# Editing a nanobody against the protease Prp

The target was the ribosomal processing cysteine protease Prp from Sporolactobacillaceae.

Target sequence: MIQVQVKRTHERELQTVTITGHAEAGPYGYDLICAGVSAVTFGAVNAVEELCGVALDIEQSEDGGYLSCSIPESIQNNSREQVTLLLEGMLSSLRTIEASYSEHIQVNDRQGGGKRA

Starting nanobody, numbered sequentially along the chain: EVQLVESGGGLVQTGGSLRLSCTASGSISRFFMMGWYRQVPGTQYELVAGIILGLYIKYEDSVKGRFTISRDNAKNTLYLQMNSLKPEDTGMYYCAGERFGEYEMSWGQGTQVTVSS

Co-folded model of the target and the binder:
Amino acid sequence: MIQVQVKRTHERELQTVTITGHAEAGPYGYDLICAGVSAVTFGAVNAVEELCGVALDIEQSEDGGYLSCSIPESIQNNSREQVTLLLEGMLSSLRTIEASYSEHIQVNDRQGGGKRA
Amino acid sequence: EVQLVESGGGLVQTGGSLRLSCTASGSISRFFMMGWYRQVPGTQYELVAGIILGLYIKYEDSVKGRFTISRDNAKNTLYLQMNSLKPEDTGMYYCAGERFGEYEMSWGQGTQVTVSS
Repeated sequence: MIQVQVKRTHERELQTVTITGHAEAGPYGYDLICAGVSAVTFGAVNAVEELCGVALDIEQSEDGGYLSCSIPESIQNNSREQVTLLLEGMLSSLRTIEASYSEHIQVNDRQGGGKRA
Repeated sequence: EVQLVESGGGLVQTGGSLRLSCTASGSISRFFMMGWYRQVPGTQYELVAGIILGLYIKYEDSVKGRFTISRDNAKNTLYLQMNSLKPEDTGMYYCAGERFGEYEMSWGQGTQVTVSS
């Protein structure tokens, strides 16, 4: 099971997206969900860095199954809005995968940002 | 730019084991994609094993169950554990990866693996 945890500020602003675990799609098929989640994630991080000029704070575990992407504290307000839009787009793509593969991925965003919260 | 340096190649008998190491001159956590490639003479490089974000691991079909890719973030090192080696595993093995925001693969210079009968 892939878990996507969204951390927001008190004002519900996106702060951190953490992705843990792995899909349980079977011996030869379980990689498909992990591949899709990875592509959506690294694509969005690259888009933030290319289009917004912002390097996200990235942590990856050596064991696999852990990735954290955080908006840096030093970010300017106008850049934060653009970065947030791209990361909300990433979360929207992850929810699209979740809708079809709910046994393998769960997006946990209790405070909600991009949809009706 | 970041440099990748491979080690651990050599001559081994069929059924033997080797562990390849790839040490990066910069932080390995900035690589969203890393892998081991081998060159089929006269053709393009072939992915042997790859890891994306620590979430997705892909192995070439002929090495599944025999080879294991892993990372050591503290040592900035990517590994390939190669077990049950066969003569067809003989080749030049390269470490390669792409860092966030660069849109360009970084390559090592390669390490020779030779598996004798």

All structures and binding changes described here were computational predictions, not experimental observations.

## Step 1: Phenylalanine 32 to tryptophan, phenylalanine 100 to tyrosine, tyrosine 103 to lysine

This variant was predicted to have far lower affinity than the starting baseline. Originally, CDR1's Phe32 rested on target Phe42, while CDR3's Phe100 covered target Phe42, Val45 and Ile58. Nearby, Tyr103 lay against target Asn46 and hydrogen-bonded to Glu50. The variant could not be placed reliably, and no single edit could be blamed.

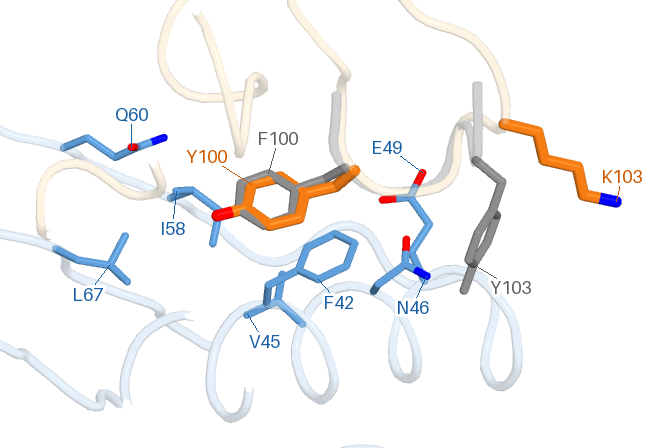
Phenylalanine 100 to tyrosine and tyrosine 103 to lysine, with old side chains gray, new ones orange, and target residues including Phe42 and Asn46 blue. Each close-up shows one of several predicted models, with close polar atoms joined by dashes; the discussion ignores those that don't recur across predictions.

## Step 2: Phenylalanine 100 to glutamine, tyrosine 103 to serine

The modelled binder came out much looser than the baseline, with no dependable pose. Both CDR3 rings had given way to smaller polar groups, probably sacrificing their packing along the target's helical surface from Phe42 to Glu50.

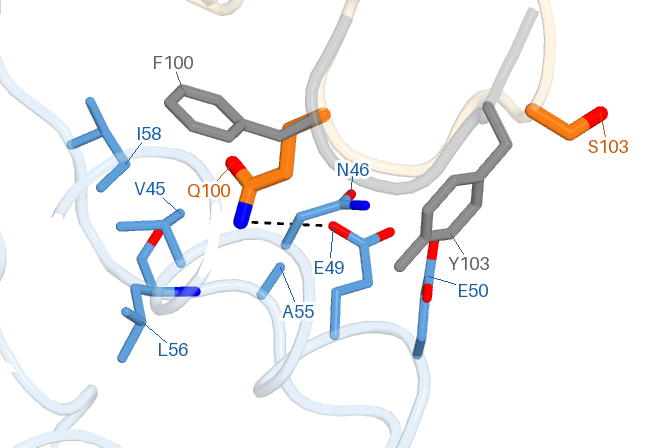
Phenylalanine 100 to glutamine and tyrosine 103 to serine, near target Val45, Asn46 and Glu50.

## Step 3: Phenylalanine 100 to tyrosine

On its own, this edit was computed to be strongly unfavorable for binding Prp. Adding just a hydroxyl left the nanobody without a convincing placement. The greasy patch of target Phe42, Val45 and Ile58 presumably could not accommodate a buried polar group. The starting design remained the baseline.

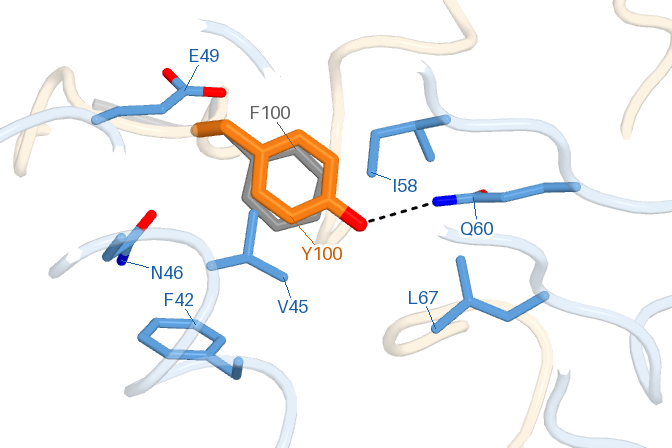
Phenylalanine 100 to tyrosine, beside target Phe42, Val45 and Ile58.

## Step 4: Serine 29 to asparagine, glutamate 102 to isoleucine

Here the nanobody's predicted hold was stronger, and both edits entered the baseline. In CDR1, Asn29 kept serine's backbone hydrogen bond to target Gln60 and also bonded to that strand residue's main chain, a natural job for an amide. CDR3 position 102 made no steady contact before or after, though removing an acid may have suited a site bearing target Glu49 and Glu50. Elsewhere, binder Gly54 gained a bond to target Gln60, and framework Arg71 to target Glu62, while some packing was lost. Neither edit could be credited alone.

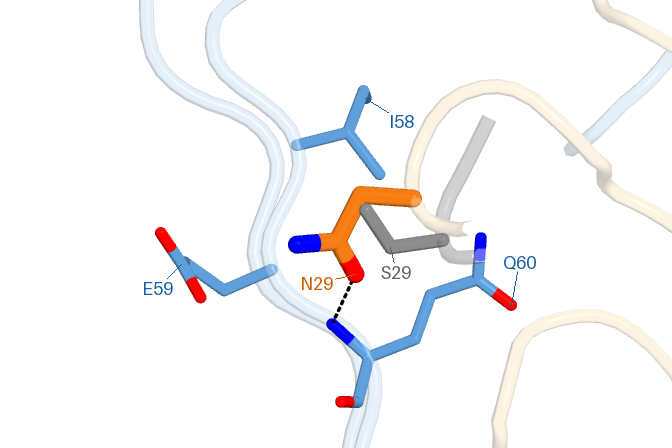
Serine 29 to asparagine, beside target Ile58, Glu59 and Gln60.

## Step 5: Arginine 30 to serine, tyrosine 59 to phenylalanine

As for this pair, it hurt predicted binding badly and was discarded. CDR1's Arg30 had formed a salt bridge with target Glu49 and a hydrogen bond to the backbone of target Leu56, while CDR2's Tyr59 leaned on target Glu24. No trustworthy pose emerged. Serine's lack of charge and reach was a plausible cause, though the missing tyrosine hydroxyl may also have mattered.

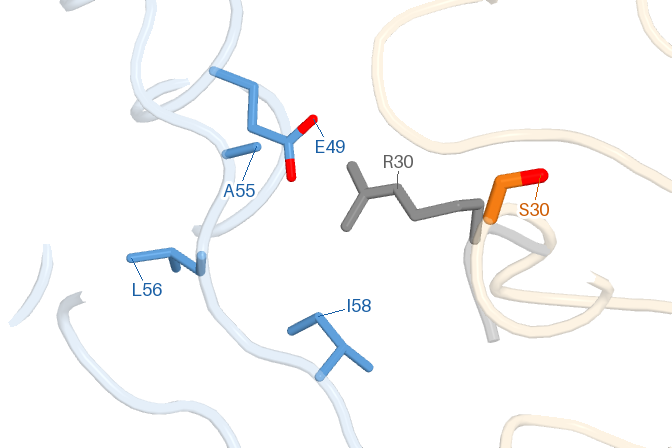
Arginine 30 to serine near target Glu49 and Leu56, with the variant laid onto the earlier pose.

## Step 6: Tyrosine 56 to isoleucine

The prediction classed this CDR2 edit as affinity-lowering, so tyrosine stayed. Both side chains touched target Cys34, and the contacts alone did not explain the loss. A flat ring perhaps fitted this helical surface better than a short, branched chain.

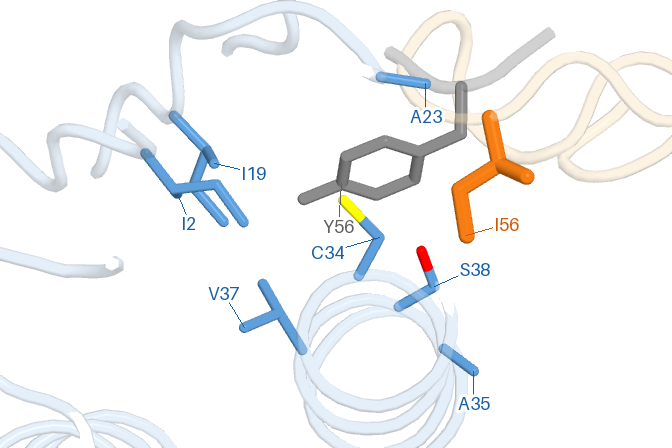
Tyrosine 56 to isoleucine, near target Ile2, Cys34 and Val37.

## Step 7: Asparagine 29 to lysine, phenylalanine 32 to leucine

This binder was expected to be far looser than the baseline and was set aside. Asn29 had bonded to target Gln60, and Phe32 had met target Phe42, but the variant's position was uncertain. Losing the amide, the aromatic pairing or both could have unsettled CDR1.

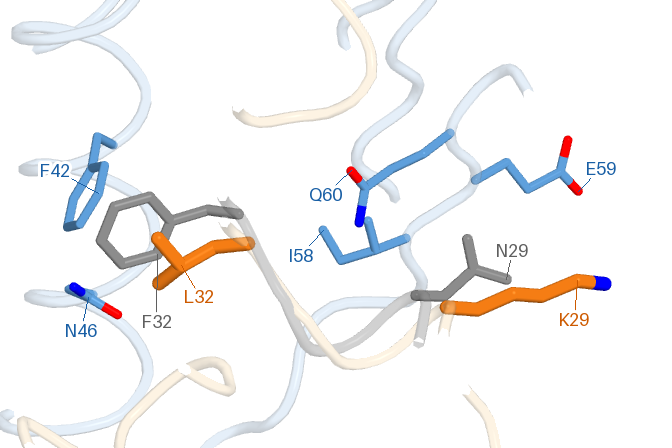
Asparagine 29 to lysine and phenylalanine 32 to leucine, with target Phe42 and Gln60.

## Step 8: Isoleucine 51 to valine

Against Prp, this edit had essentially no computed effect, and the baseline kept isoleucine. CDR2's Ile51 only grazed the target loop at Ser61, Glu62 and Gly64, and the shorter valine made no lasting contact. A few contacts shifted elsewhere, but the missing methyl group seemed peripheral.

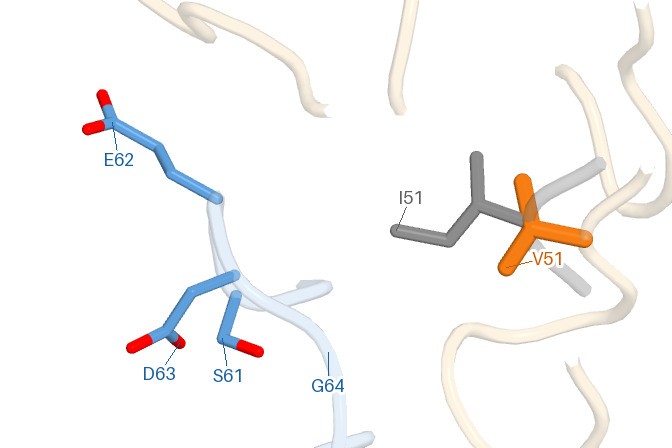
Isoleucine 51 to valine, beside target Ser61 through Gly64.

## Step 9: Arginine 30 to phenylalanine, tyrosine 56 to leucine

In this variant the modelled grip was much weaker, and neither edit was kept. Phenylalanine could not replace Arg30's salt bridge to target Glu49, and leucine removed the ring lying on target Cys34. Without a reliable pose, both remained suspects.

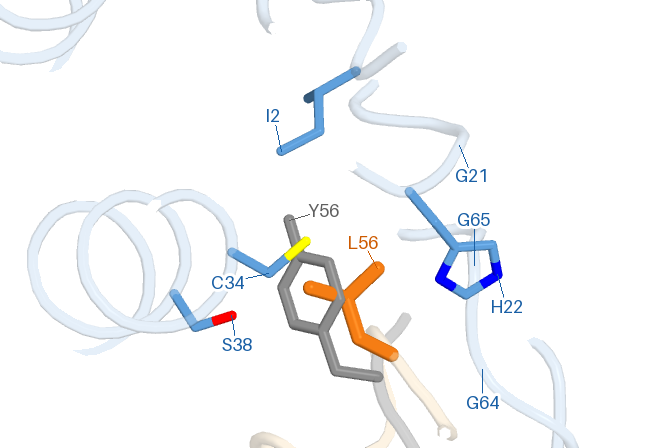
Tyrosine 56 to leucine, with target Ile2, Cys34 and Ser38.

## Step 10: Leucine 53 to isoleucine, glycine 54 to alanine, tyrosine 59 to asparagine

Taken together, these CDR2 edits hurt predicted binding and were dropped. Leu53 had reached target Ser38, Thr41, Phe42 and Leu67, whereas isoleucine, branching closer to the backbone, missed Phe42 and Leu67. Ala54 touched target Gly64 but lost glycine's backbone bonds to target Ser61 and Tyr66. Asn59 gave up the contact with target Glu24. Any of these losses could have contributed.

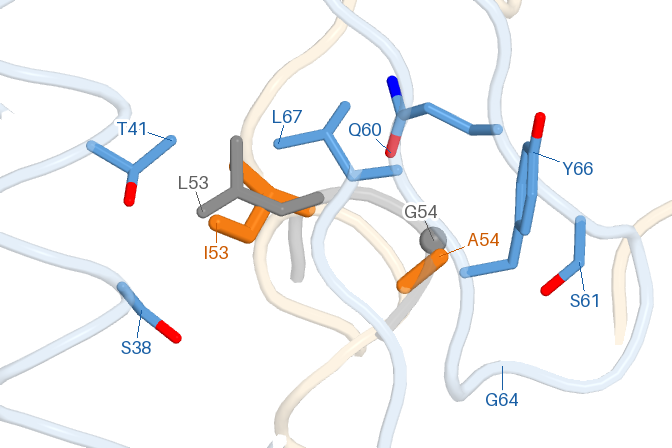
Leucine 53 to isoleucine and glycine 54 to alanine, among target Ser38, Thr41, Gly64 and Leu67.

## Step 11: Asparagine 29 to glutamine, tyrosine 56 to phenylalanine, glutamate 104 to proline

This combination was predicted to enhance affinity and became the baseline. The longer Gln29 preserved the hydrogen bonds to target Gln60 and added packing against Glu59 and Gln60. Phe56 reached target Ile2 and Val37 as well as Cys34, suggesting that this nonpolar surface suited a ring without a hydroxyl. CDR3 position 104 had no persistent contact in either form, but proline could have helped by stiffening the loop or removing a charge. The individual contributions were unresolved.

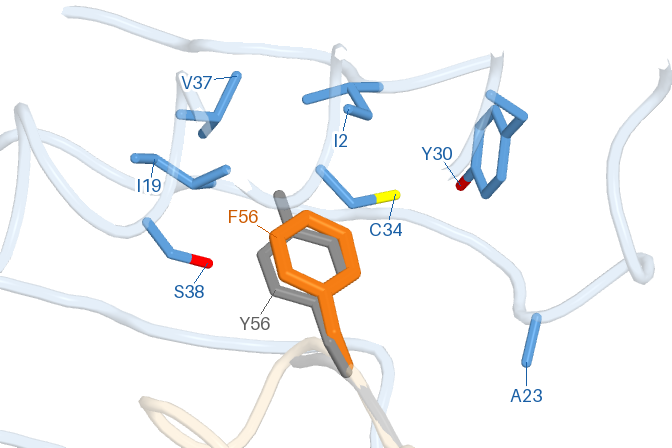
Tyrosine 56 to phenylalanine, among target Ile2, Cys34 and Val37.

## Step 12: Phenylalanine 56 to leucine

The computed result was a far looser binder, so phenylalanine stayed. Leucine lost target Ile2, Cys34 and Val37 and met Ala35 instead. Binder Gly54 also lost its bonds to target Ser61 and Tyr66. Hydrophobicity alone seemed insufficient, as with isoleucine earlier, and the ring probably helped seat the surrounding loop.

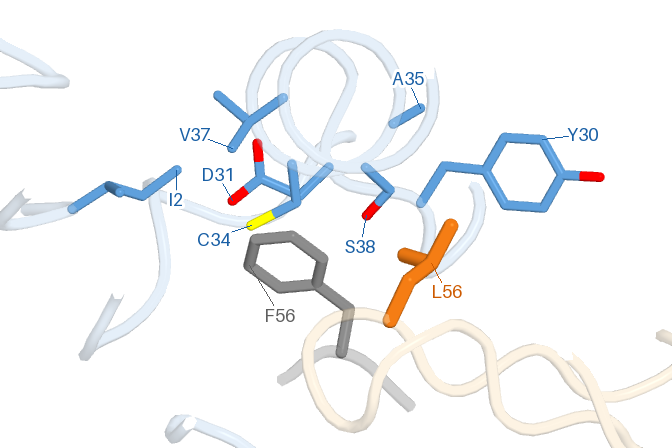
Phenylalanine 56 to leucine, near target Ile2, Cys34 and Ala35.

## Step 13: Phenylalanine 100 to leucine, glycine 101 to leucine

For binding Prp, this pair was modelled as unfavorable and was not retained. Leu100 left the patch of target Phe42, Val45 and Ile58 for Asn46. Leu101 merely brushed that asparagine, to which Gly101's backbone had hydrogen-bonded. CDR3 apparently lost both hydrophobic coverage and a polar attachment.

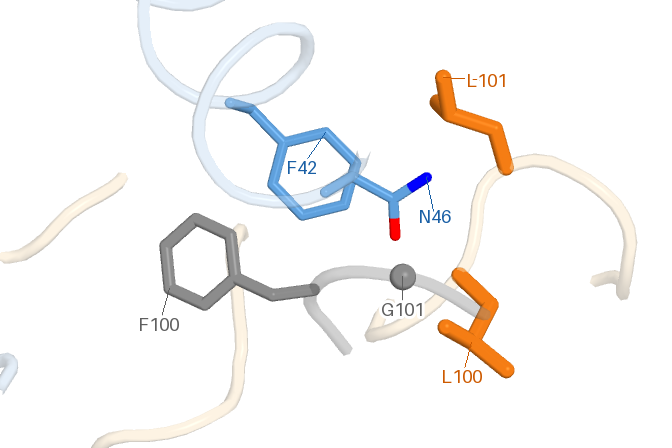
Phenylalanine 100 to leucine and glycine 101 to leucine near target Phe42 and Asn46, with the old binder laid onto the new pose.

## Step 14: Glutamate 98 to glutamine

With this CDR3 edit the predicted hold strengthened, giving a new baseline. Neither residue made steady contact with Prp, so there was no direct explanation. Elsewhere, binder Ile52 gained packing against target Ser38 and Phe42, while framework Asn73 lost its packing against target Glu62. Neutralizing the acid may have eased long-range repulsion or subtly reshaped the loop.

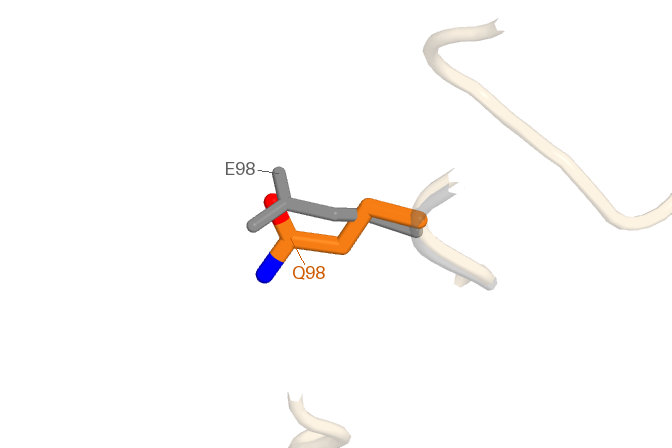
Glutamate 98 to glutamine, with no target residue close enough to draw.

## Step 15: Phenylalanine 56 to tyrosine, proline 104 to glycine

As for these edits, they sharply reduced predicted binding and were rejected. Tyr56 kept target Cys34 but exchanged Ile2 for Ala23, and binder Gln29, Ile52 and Gly54 each lost some contact. Position 104 still had no steady partner. The restored hydroxyl may have displaced the ring, or glycine may have made CDR3 too flexible.

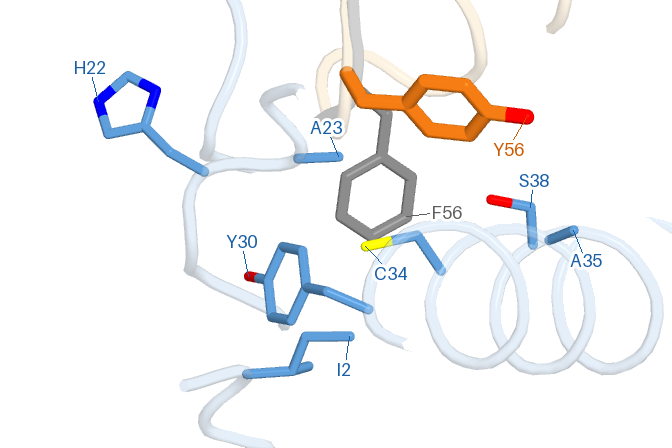
Phenylalanine 56 to tyrosine, with target Ile2, Ala23 and Cys34.

## Step 16: Leucine 55 to tyrosine, tyrosine 59 to lysine, glycine 101 to alanine

This variant was classed as strongly affinity-lowering in the prediction, and the baseline stood. CDR2's Leu55 had nestled among target Ile19, Thr20, Gly65, Tyr66 and Leu67. The bulkier tyrosine gained target Gly21 but lost Tyr66, Leu67 and the backbone bond to Gly65, suggesting a poor fit. Lys59 left target Glu24 and only skimmed Tyr30, while Ala101 kept the bond to target Asn46 and added contact with Glu49. The cost could not be assigned to one edit.

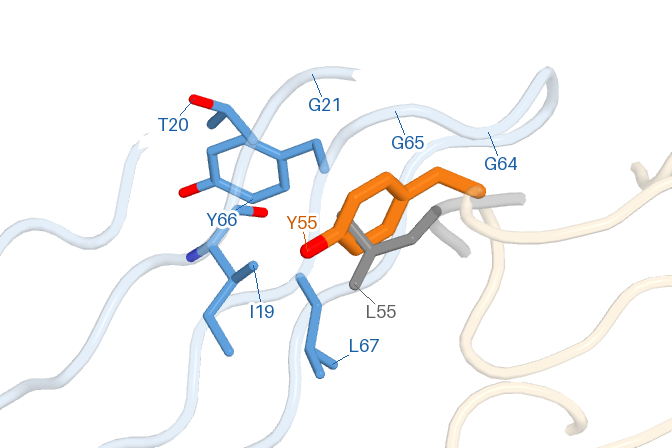
Leucine 55 to tyrosine, among target Ile19, Thr20, Gly65 and Leu67.

## Step 17: Isoleucine 102 to tyrosine

The modelled binder was about on par with the baseline, which kept isoleucine. By now Ile102 rested against target Glu50. Tyrosine added a hydrogen bond to that residue and packing against target Asn46, but the cost of stripping water from the polar groups may have offset the gain.

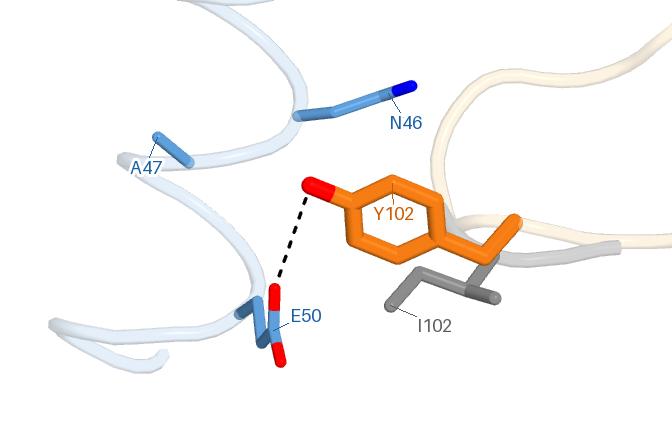
Isoleucine 102 to tyrosine, beside target Asn46, Ala47 and Glu50.

## The resulting design

The best design came from step 14 and was predicted to bind far better than the start. It carried serine 29 to glutamine, tyrosine 56 to phenylalanine, glutamate 98 to glutamine, glutamate 102 to isoleucine and glutamate 104 to proline.

Final sequence: EVQLVESGGGLVQTGGSLRLSCTASGSIQRFFMMGWYRQVPGTQYELVAGIILGLFIKYEDSVKGRFTISRDNAKNTLYLQMNSLKPEDTGMYYCAGQRFGIYPMSWGQGTQVTVSS

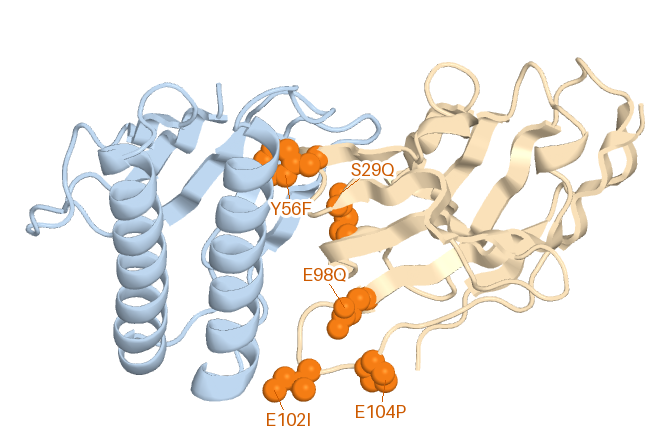
The final complex, with Prp pale blue, the nanobody pale orange and side chains differing from the start as orange spheres.

## What Prp wanted from a binder

The predictions favored closely fitted hydrophobic side chains. In CDR3, that meant Phe100 over target Phe42, Val45 and Ile58, where even an added hydroxyl was very costly. In CDR2, position 56 favored an aromatic ring against target Cys34, with phenylalanine in the best designs and both isoleucine and leucine doing worse. Leu53 and Leu55 supplied further packing around Gly54, whose backbone paired with target Gly65 and Tyr66. Replacements at these three binder positions fared poorly, though only combinations were tried.

In CDR1, the favored designs had an amide at position 29 to engage target Gln60, Arg30 opposite target Glu49, and Phe32 against target Phe42, again on evidence from combined edits. Every improvement also removed a CDR3 glutamate, consistent with avoiding negative charge near an acidic site, although only position 98 isolated such a change. Positions 51 and 102 tolerated valine and tyrosine respectively. Overall, the predictions favored preserving the central rings, the salt bridge and CDR2's backbone pairing, while trimming acidic residues at the periphery.